The target is a bacterial DUF7660 domain-containing protein, possibly just one domain of it. The site is mostly helical, with some loop residues, and mixes aromatic and aliphatic side chains with charged ones. The binder is a nanobody, numbered sequentially along its chain rather than by an antibody scheme.

Target sequence: MSTADPRAIRSREDLAQFVRSLAKDLKQQPEAWENADLGSFLDAMSAWIEDMDGYYVNRGEVVPPQPEWRTLAEILTAARVYE

Starting nanobody: QVQLVETGGGLVQAGGSLRLSCVASGGTSDIIKMGWFRQAPGKERDFVAGIGIYGSRTYYQDSVKGRFTISRDNAKNTVYLQMNSLKPEDTAVYYCKAYLLVLPSRGGDSAVWGRGTLVTVSS

Folding the sequences together gives this model.
Amino acid sequence: MSTADPRAIRSREDLAQFVRSLAKDLKQQPEAWENADLGSFLDAMSAWIEDMDGYYVNRGEVVPPQPEWRTLAEILTAARVYE
Amino acid sequence: QVQLVETGGGLVQAGGSLRLSCVASGGTSDIIKMGWFRQAPGKERDFVAGIGIYGSRTYYQDSVKGRFTISRDNAKNTVYLQMNSLKPEDTAVYYCKAYLLVLPSRGGDSAVWGRGTLVTVSS
Repeated sequence: MSTADPRAIRSREDLAQFVRSLAKDLKQQPEAWENADLGSFLDAMSAWIEDMDGYYVNRGEVVPPQPEWRTLAEILTAARVYE
Repeated sequence: QVQLVETGGGLVQAGGSLRLSCVASGGTSDIIKMGWFRQAPGKERDFVAGIGIYGSRTYYQDSVKGRFTISRDNAKNTVYLQMNSLKPEDTAVYYCKAYLLVLPSRGGDSAVWGRGTLVTVSS
């Protein structure tokens, strides 16, 4: 069962399942990924990591002082499309 | 649910200018990137320009660099495309696209499209 919302990821088990769901989604719907190859995915991941504070501020949330399981899921999800 | 409405299309002579607007509504806090695509008759939908919502990053297809400028007003949830030095080859339906920080739950695209606005550039 895929997890559709990275903001719901609270544990390492949730994250592992979420990453498996991302891998499945890439295989099934590669055209939905702006960044379907490893190079472009890593570039987008870097860009999101640089910009992500704005996302949390815009939502009225605390910018994470350290990455949490949720933060990792959000980074991976954004990297599909960000850059 | 996120909805996108484009405005600003029309008929313009070659060399002229138009400014397109795309207003987002609904769950806009999920949006992380927006962009413009265009589709000429009988052609596939092609990327034109994109903008990250939380940084200063902009992206352009080579054929529009220097002529088109994408910008945003986050307070209004609006993205603009300023199109200068228009050519007949720019004639197309222009679509706004928003990219969301979610994974599709039903196997659909995680992006949202507007309905499009027609730009016609006459020679």

All structures and binding outcomes here are computed, and none is measured. Each variant is compared with the parent sequence, meaning the best design up to that point.

At the start, the binder's I32 (CDR1), Y54 (CDR2) and L101 (CDR3) gather around the target's Y55. The binder's D30 and R57 supply salt bridges, while its CDR3 backbone hydrogen bonds to the target's A4 and R80.

Introducing G107S + S110T in CDR3 is predicted to leave binding about the same, so the parent stays. Position 107 only grazes the target near Q29, before and after. Threonine at 110 loses the serine's hydrogen bond to target R80, which suggests that this bond contributes little.

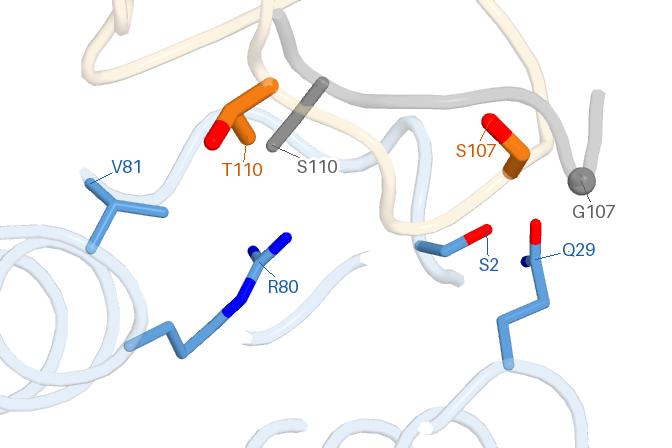
G107S and S110T near target S2, Q29, R80 and V81, with old side chains gray, new ones orange and target residues blue. Each close-up shows one of several predicted models, with close polar atoms joined by dashes; a bond that most other predictions lack is treated as absent in the text.

Variant R57S + L101K gives a large predicted affinity loss and is dropped. No reliable pose emerges, so only the old contacts can guide us. In CDR2, R57 formed salt bridges with target E50, D51 and E83, while L101 nestled against target Y55, E74, T77 and A78. Removing a well-paired charge and putting a new one in a largely nonpolar spot could both be costly.

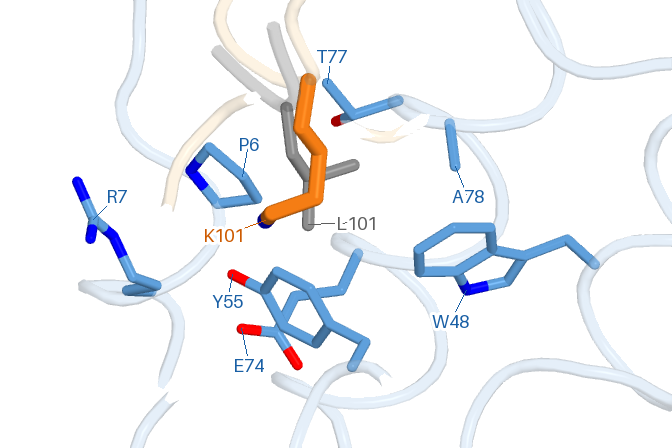
L101K with target P6, R7, W48, Y55, E74, T77 and A78.

S105G + D109Y renders the binder neither more nor less potent in the model, and is not kept. Both CDR3 residues were marginal to the interface, and the new tyrosine finds no lasting partner. Elsewhere, binder L103 picks up target F18 and binder S110 loses its bond to target R80, with no evident net effect.

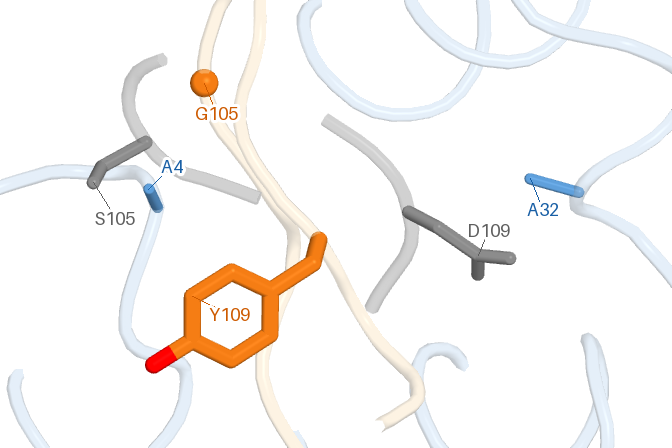
S105G and D109Y near target A4 and A32.

Introduce Y59D + G107Y and what you get is no real shift in predicted binding, leaving the parent in place. Y59 in CDR2 rested on target E83, whereas neither new side chain holds a steady contact. Binder K33 also comes away from target Y82. These packing contacts appear dispensable here.

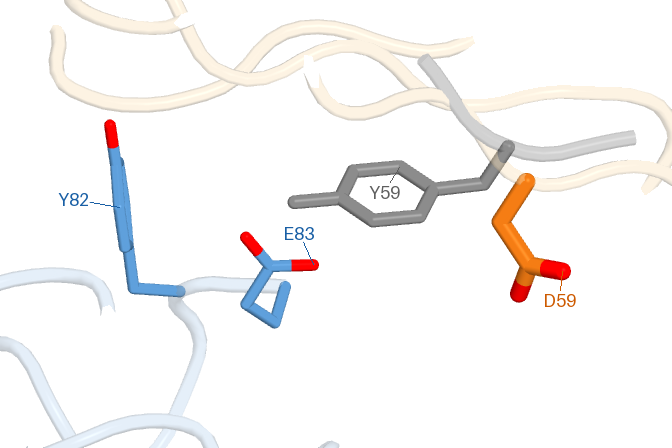
Y59D beside target Y82 and E83.

Introducing L101F + L103F is expected to lower binding, and both mutations are discarded. F101 keeps the leucine's partners and adds target P6 and W48. F103 still lies against target A4, L22 and R80, but loses D25 and the backbone hydrogen bond to A4. Binder Y54 also loses its bond to target N58. The rings may fit only by displacing their surroundings, though either could be responsible.

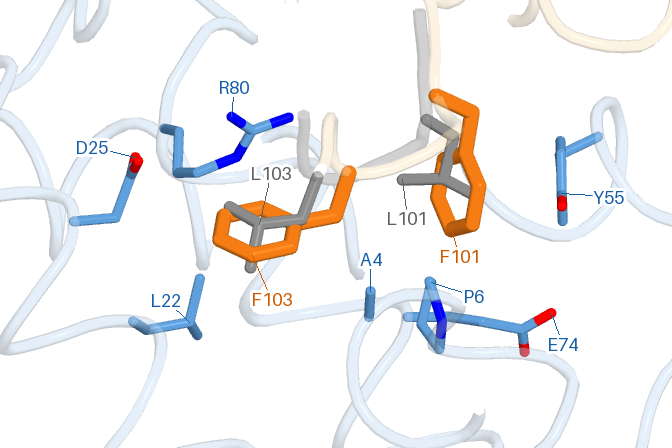
L101F and L103F among target A4, P6, L22, D25, Y55, E74 and R80.

Variant R57F + L100N comes out as a predicted affinity loss and is set aside. Phenylalanine leans on target Y82 and E83 but cannot replace the arginine's salt bridges, and binder S29 loses its backbone bond to target R59. Position 100 in CDR3 just brushes target R80 either way, so the missing positive charge beside an acidic cluster is the likelier cause.

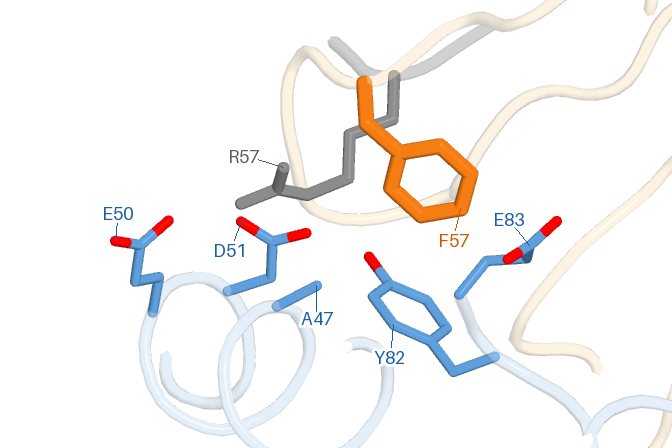
R57F with target A47, E50, D51, Y82 and E83.

G52P + I53L makes the binder more potent by prediction, and this becomes the parent sequence. In CDR2, G52 hardly reached target Y82, whereas proline packs against it. L53 now grazes the same tyrosine, and binder R57 leaves target A47. Proline rings sit well on aromatic faces and also restrict the backbone, so better packing and a stiffer loop are both plausible, but the two mutations are not tested apart.

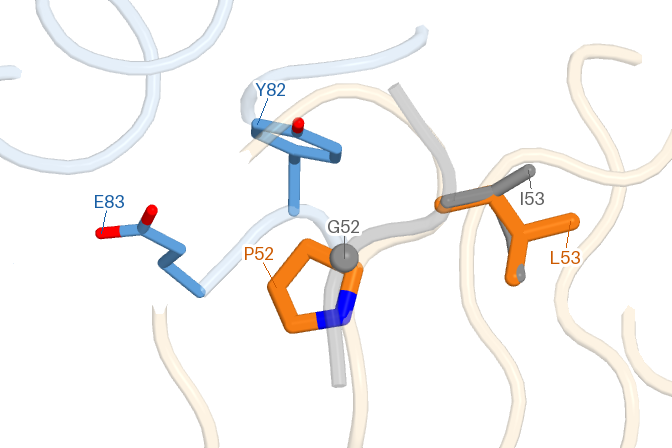
G52P and I53L next to target Y82 and E83.

Introduce I32F + K33Y and you get a steep decline in predicted binding, with no trustworthy pose, so the parent stands. In CDR1, I32 fitted among target W48, Y55, A78, V81 and Y82, and K33 hydrogen bonded to the backbone of target V81. Two adjacent aromatic rings probably overfill this space, and tyrosine may be unable to reproduce the lysine's bond.

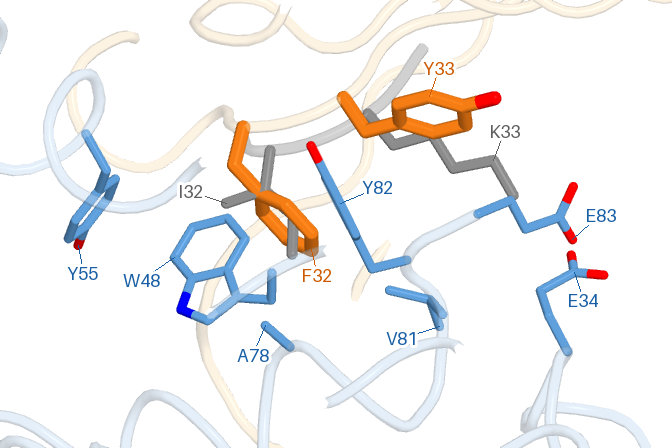
I32F and K33Y with target E34, W48, Y55, A78, V81, Y82 and E83.

Introducing G55R + L101I should, by the model, leave binding intact, and neither is carried forward. In CDR2, G55 offered a backbone bond to target D51, while arginine forms salt bridges with target E50, D51 and E83. However, binder R57 and Y54 lose contacts with D51, so the arginine may largely be taking over existing interactions. I101 trades target T77 for W48 and keeps the other partners, suggesting that a similarly sized aliphatic residue fits.

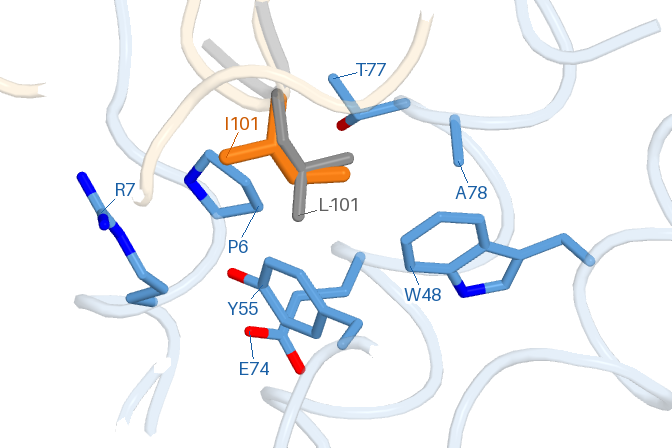
L101I with target P6, R7, W48, Y55, E74, T77 and A78.

Variant L101F + D109N shows a predicted affinity loss and is not adopted. Position 109 only skims target A32 in both forms. F101 adds target P6, R7 and W48 to the leucine's contacts, yet the design again suffers. Since 109 tolerated tyrosine earlier, suspicion falls on the phenylalanine: touching more of the target need not mean fitting it better.

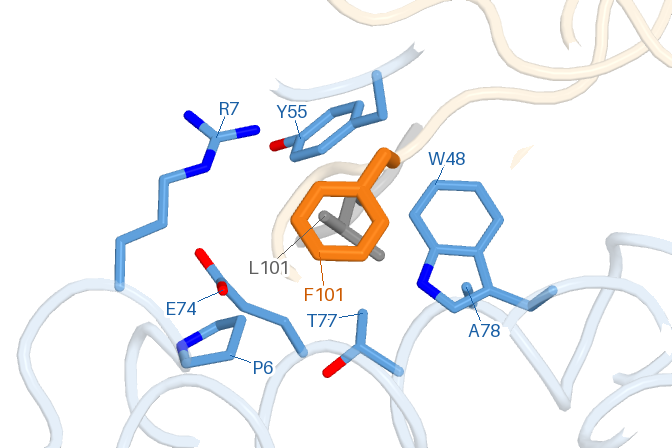
L101F with target P6, R7, W48, Y55, E74, T77 and A78.

D30E + Y54I renders the binder far less potent in the prediction, so the parent is retained. E30 preserves the salt bridges to target R7 and R59. Binder Y54 lay across target W48, D51, G54, Y55 and N58, hydrogen bonding to N58, but isoleucine reaches only D51 and G54. Binder I32 also slips off target Y82, and binder S110 loses its bond to target R80. The likely problem is losing a flat ring that covers the exposed helix surface at the target's glycine.

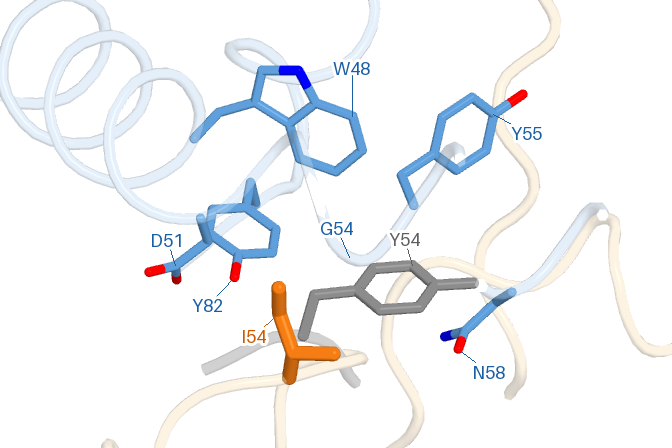
Y54I against target W48, D51, G54, Y55, N58 and Y82.

Introduce L100I + G108I and predicted binding hardly moves, so neither is kept. The original CDR3 residues had only glancing contacts, and the isoleucines have no steady ones. Binder L101 gains target W48 and binder P104 gains target D25, without apparent benefit.

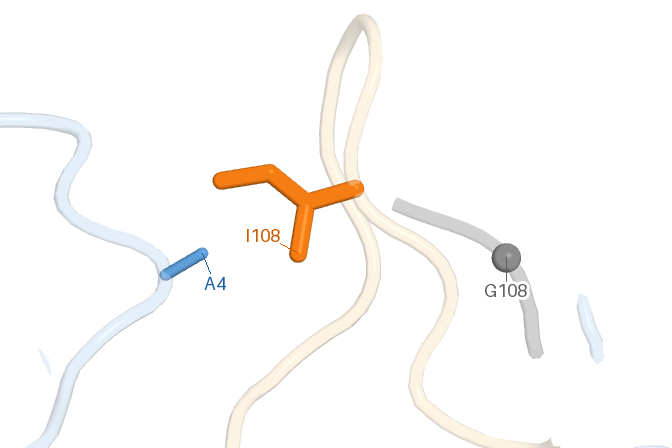
G108I near target A4, with the old binder laid onto the new pose.

Introducing I32N + G55N is predicted to lower binding sharply, and the variant, which has no convincing pose, is dropped. Asparagine at 32 would put a polar amide into the hydrophobic hollow by target W48, Y55 and V81. The binder's G55 made a backbone bond to target D51, but that position has already accepted arginine, so I32N is the stronger suspect.

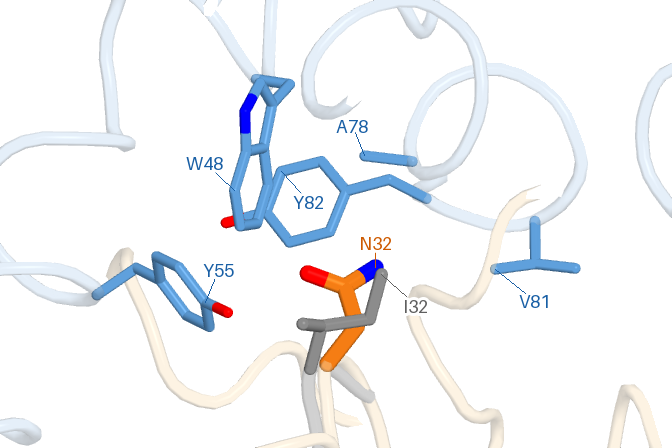
I32N among target W48, Y55, A78, V81 and Y82, with the variant laid onto the earlier design's pose.

Variant P104A + G108N brings a predicted affinity gain and becomes the parent sequence. In CDR3, P104 grazed target T3, and G108 grazed target D25, Q29 and A32. Neither replacement makes a steady contact, and binder S110 loses its bond to target R80. The contacts don't explain this gain, though altered loop shape might.

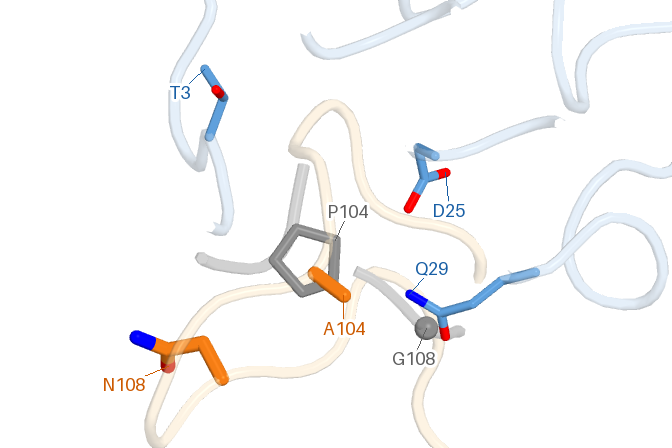
P104A and G108N near target T3, D25 and Q29.

K33R + L101Y leaves the binder much less potent in the model, and is rejected. R33 keeps the bond to the backbone of target V81 and also reaches target E83. Y101 adds target P6, R7 and W48, plus a bond to the backbone of target E74. Meanwhile, binder Y54 and G55 lose backbone bonds to target Y82 and D51, respectively, and binder S29 stops packing on target R59. As with phenylalanine, a ring at 101 may push the binder out of register, although R33 could share the blame.

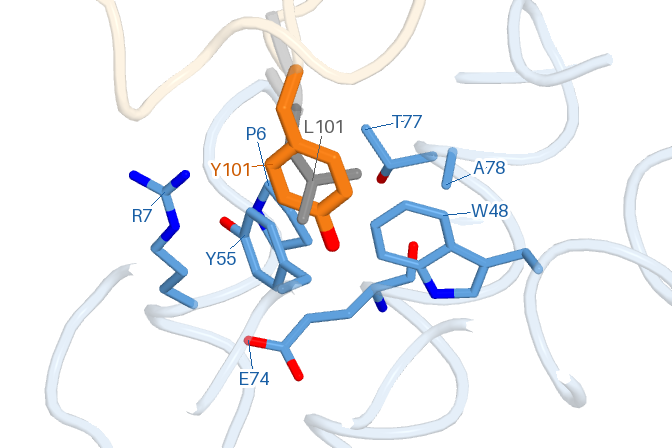
L101Y with target P6, R7, W48, Y55, E74, T77 and A78.

Introduce Y54F + G55S and what you get is essentially unchanged predicted binding, so the parent stays. Binder F54 still covers target W48, G54, Y55 and N58, despite losing the hydrogen bonds to N58 and Y82 and the packing on D51. Serine gives up the glycine's backbone bonds to target D51 and Y82. Set beside the isoleucine variant, this suggests that the ring at 54 matters more than its hydroxyl.

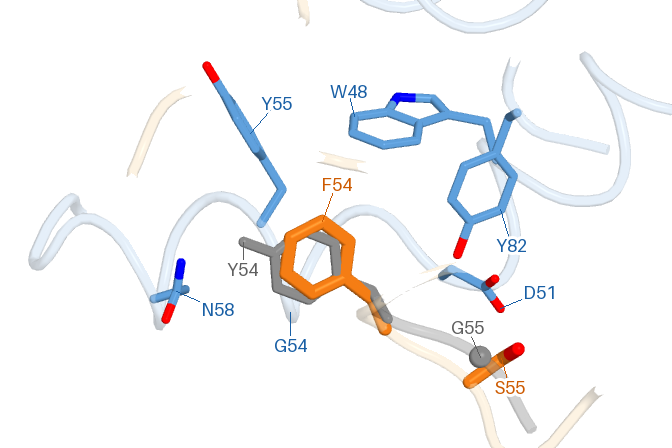
Y54F and G55S with target W48, D51, G54, Y55, N58 and Y82.

Introducing V102Y + D109P is predicted to raise binding, and both CDR3 mutations are kept. Y102 retains the valine's backbone bond to target R80, and position 109 has no steady contact before or after. What is new is a backbone bond from binder L100 to target R80. The pair may settle the loop into a better shape for that arginine, but neither mutation can be credited alone.

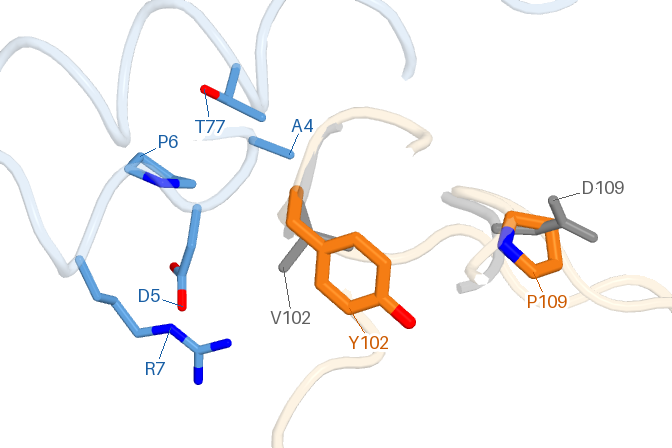
V102Y and D109P with target A4, D5, P6, R7 and T77.

The best design overall carries G52P + I53L + V102Y + P104A + G108N + D109P. It has a confidently modelled interface and is predicted to bind far better than the starting nanobody.

Final sequence: QVQLVETGGGLVQAGGSLRLSCVASGGTSDIIKMGWFRQAPGKERDFVAGIPLYGSRTYYQDSVKGRFTISRDNAKNTVYLQMNSLKPEDTAVYYCKAYLLYLASRGNPSAVWGRGTLVTVSS

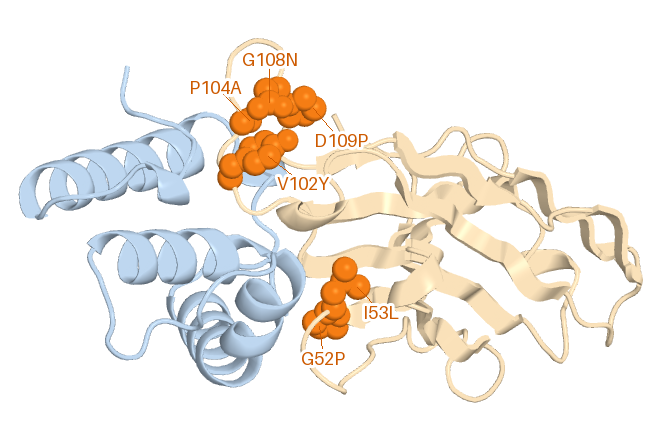
The whole final complex, with the target pale blue, the binder pale orange and side chains that differ from the start shown as orange spheres.

For this target, the predictions favor medium-sized aliphatic residues at binder positions 32 and 101 and an aromatic ring at 54, together enclosing the target's W48 and Y55. They also favor keeping L103 against target A4, F18 and L22, and a CDR3 backbone placed to bond with target A4 and R80. Around that core, the best model pairs binder D30 with target R7 and R59, binder R57 with target E83, binder K97 and Y99 with target E34, and binder K33 with the backbone of target V81.

The predicted gains come from pairs of mutations beside the core, including proline at 52 against target Y82 and changes in CDR3 that may shape the loop. What the predictions disfavor, always judging from paired mutations, is an aromatic or polar residue at 32, a ring or lysine at 101, and losing the ring at 54 or the positive charge at 57. Extra contacts are a poor bargain when the existing ones have to give way to make room.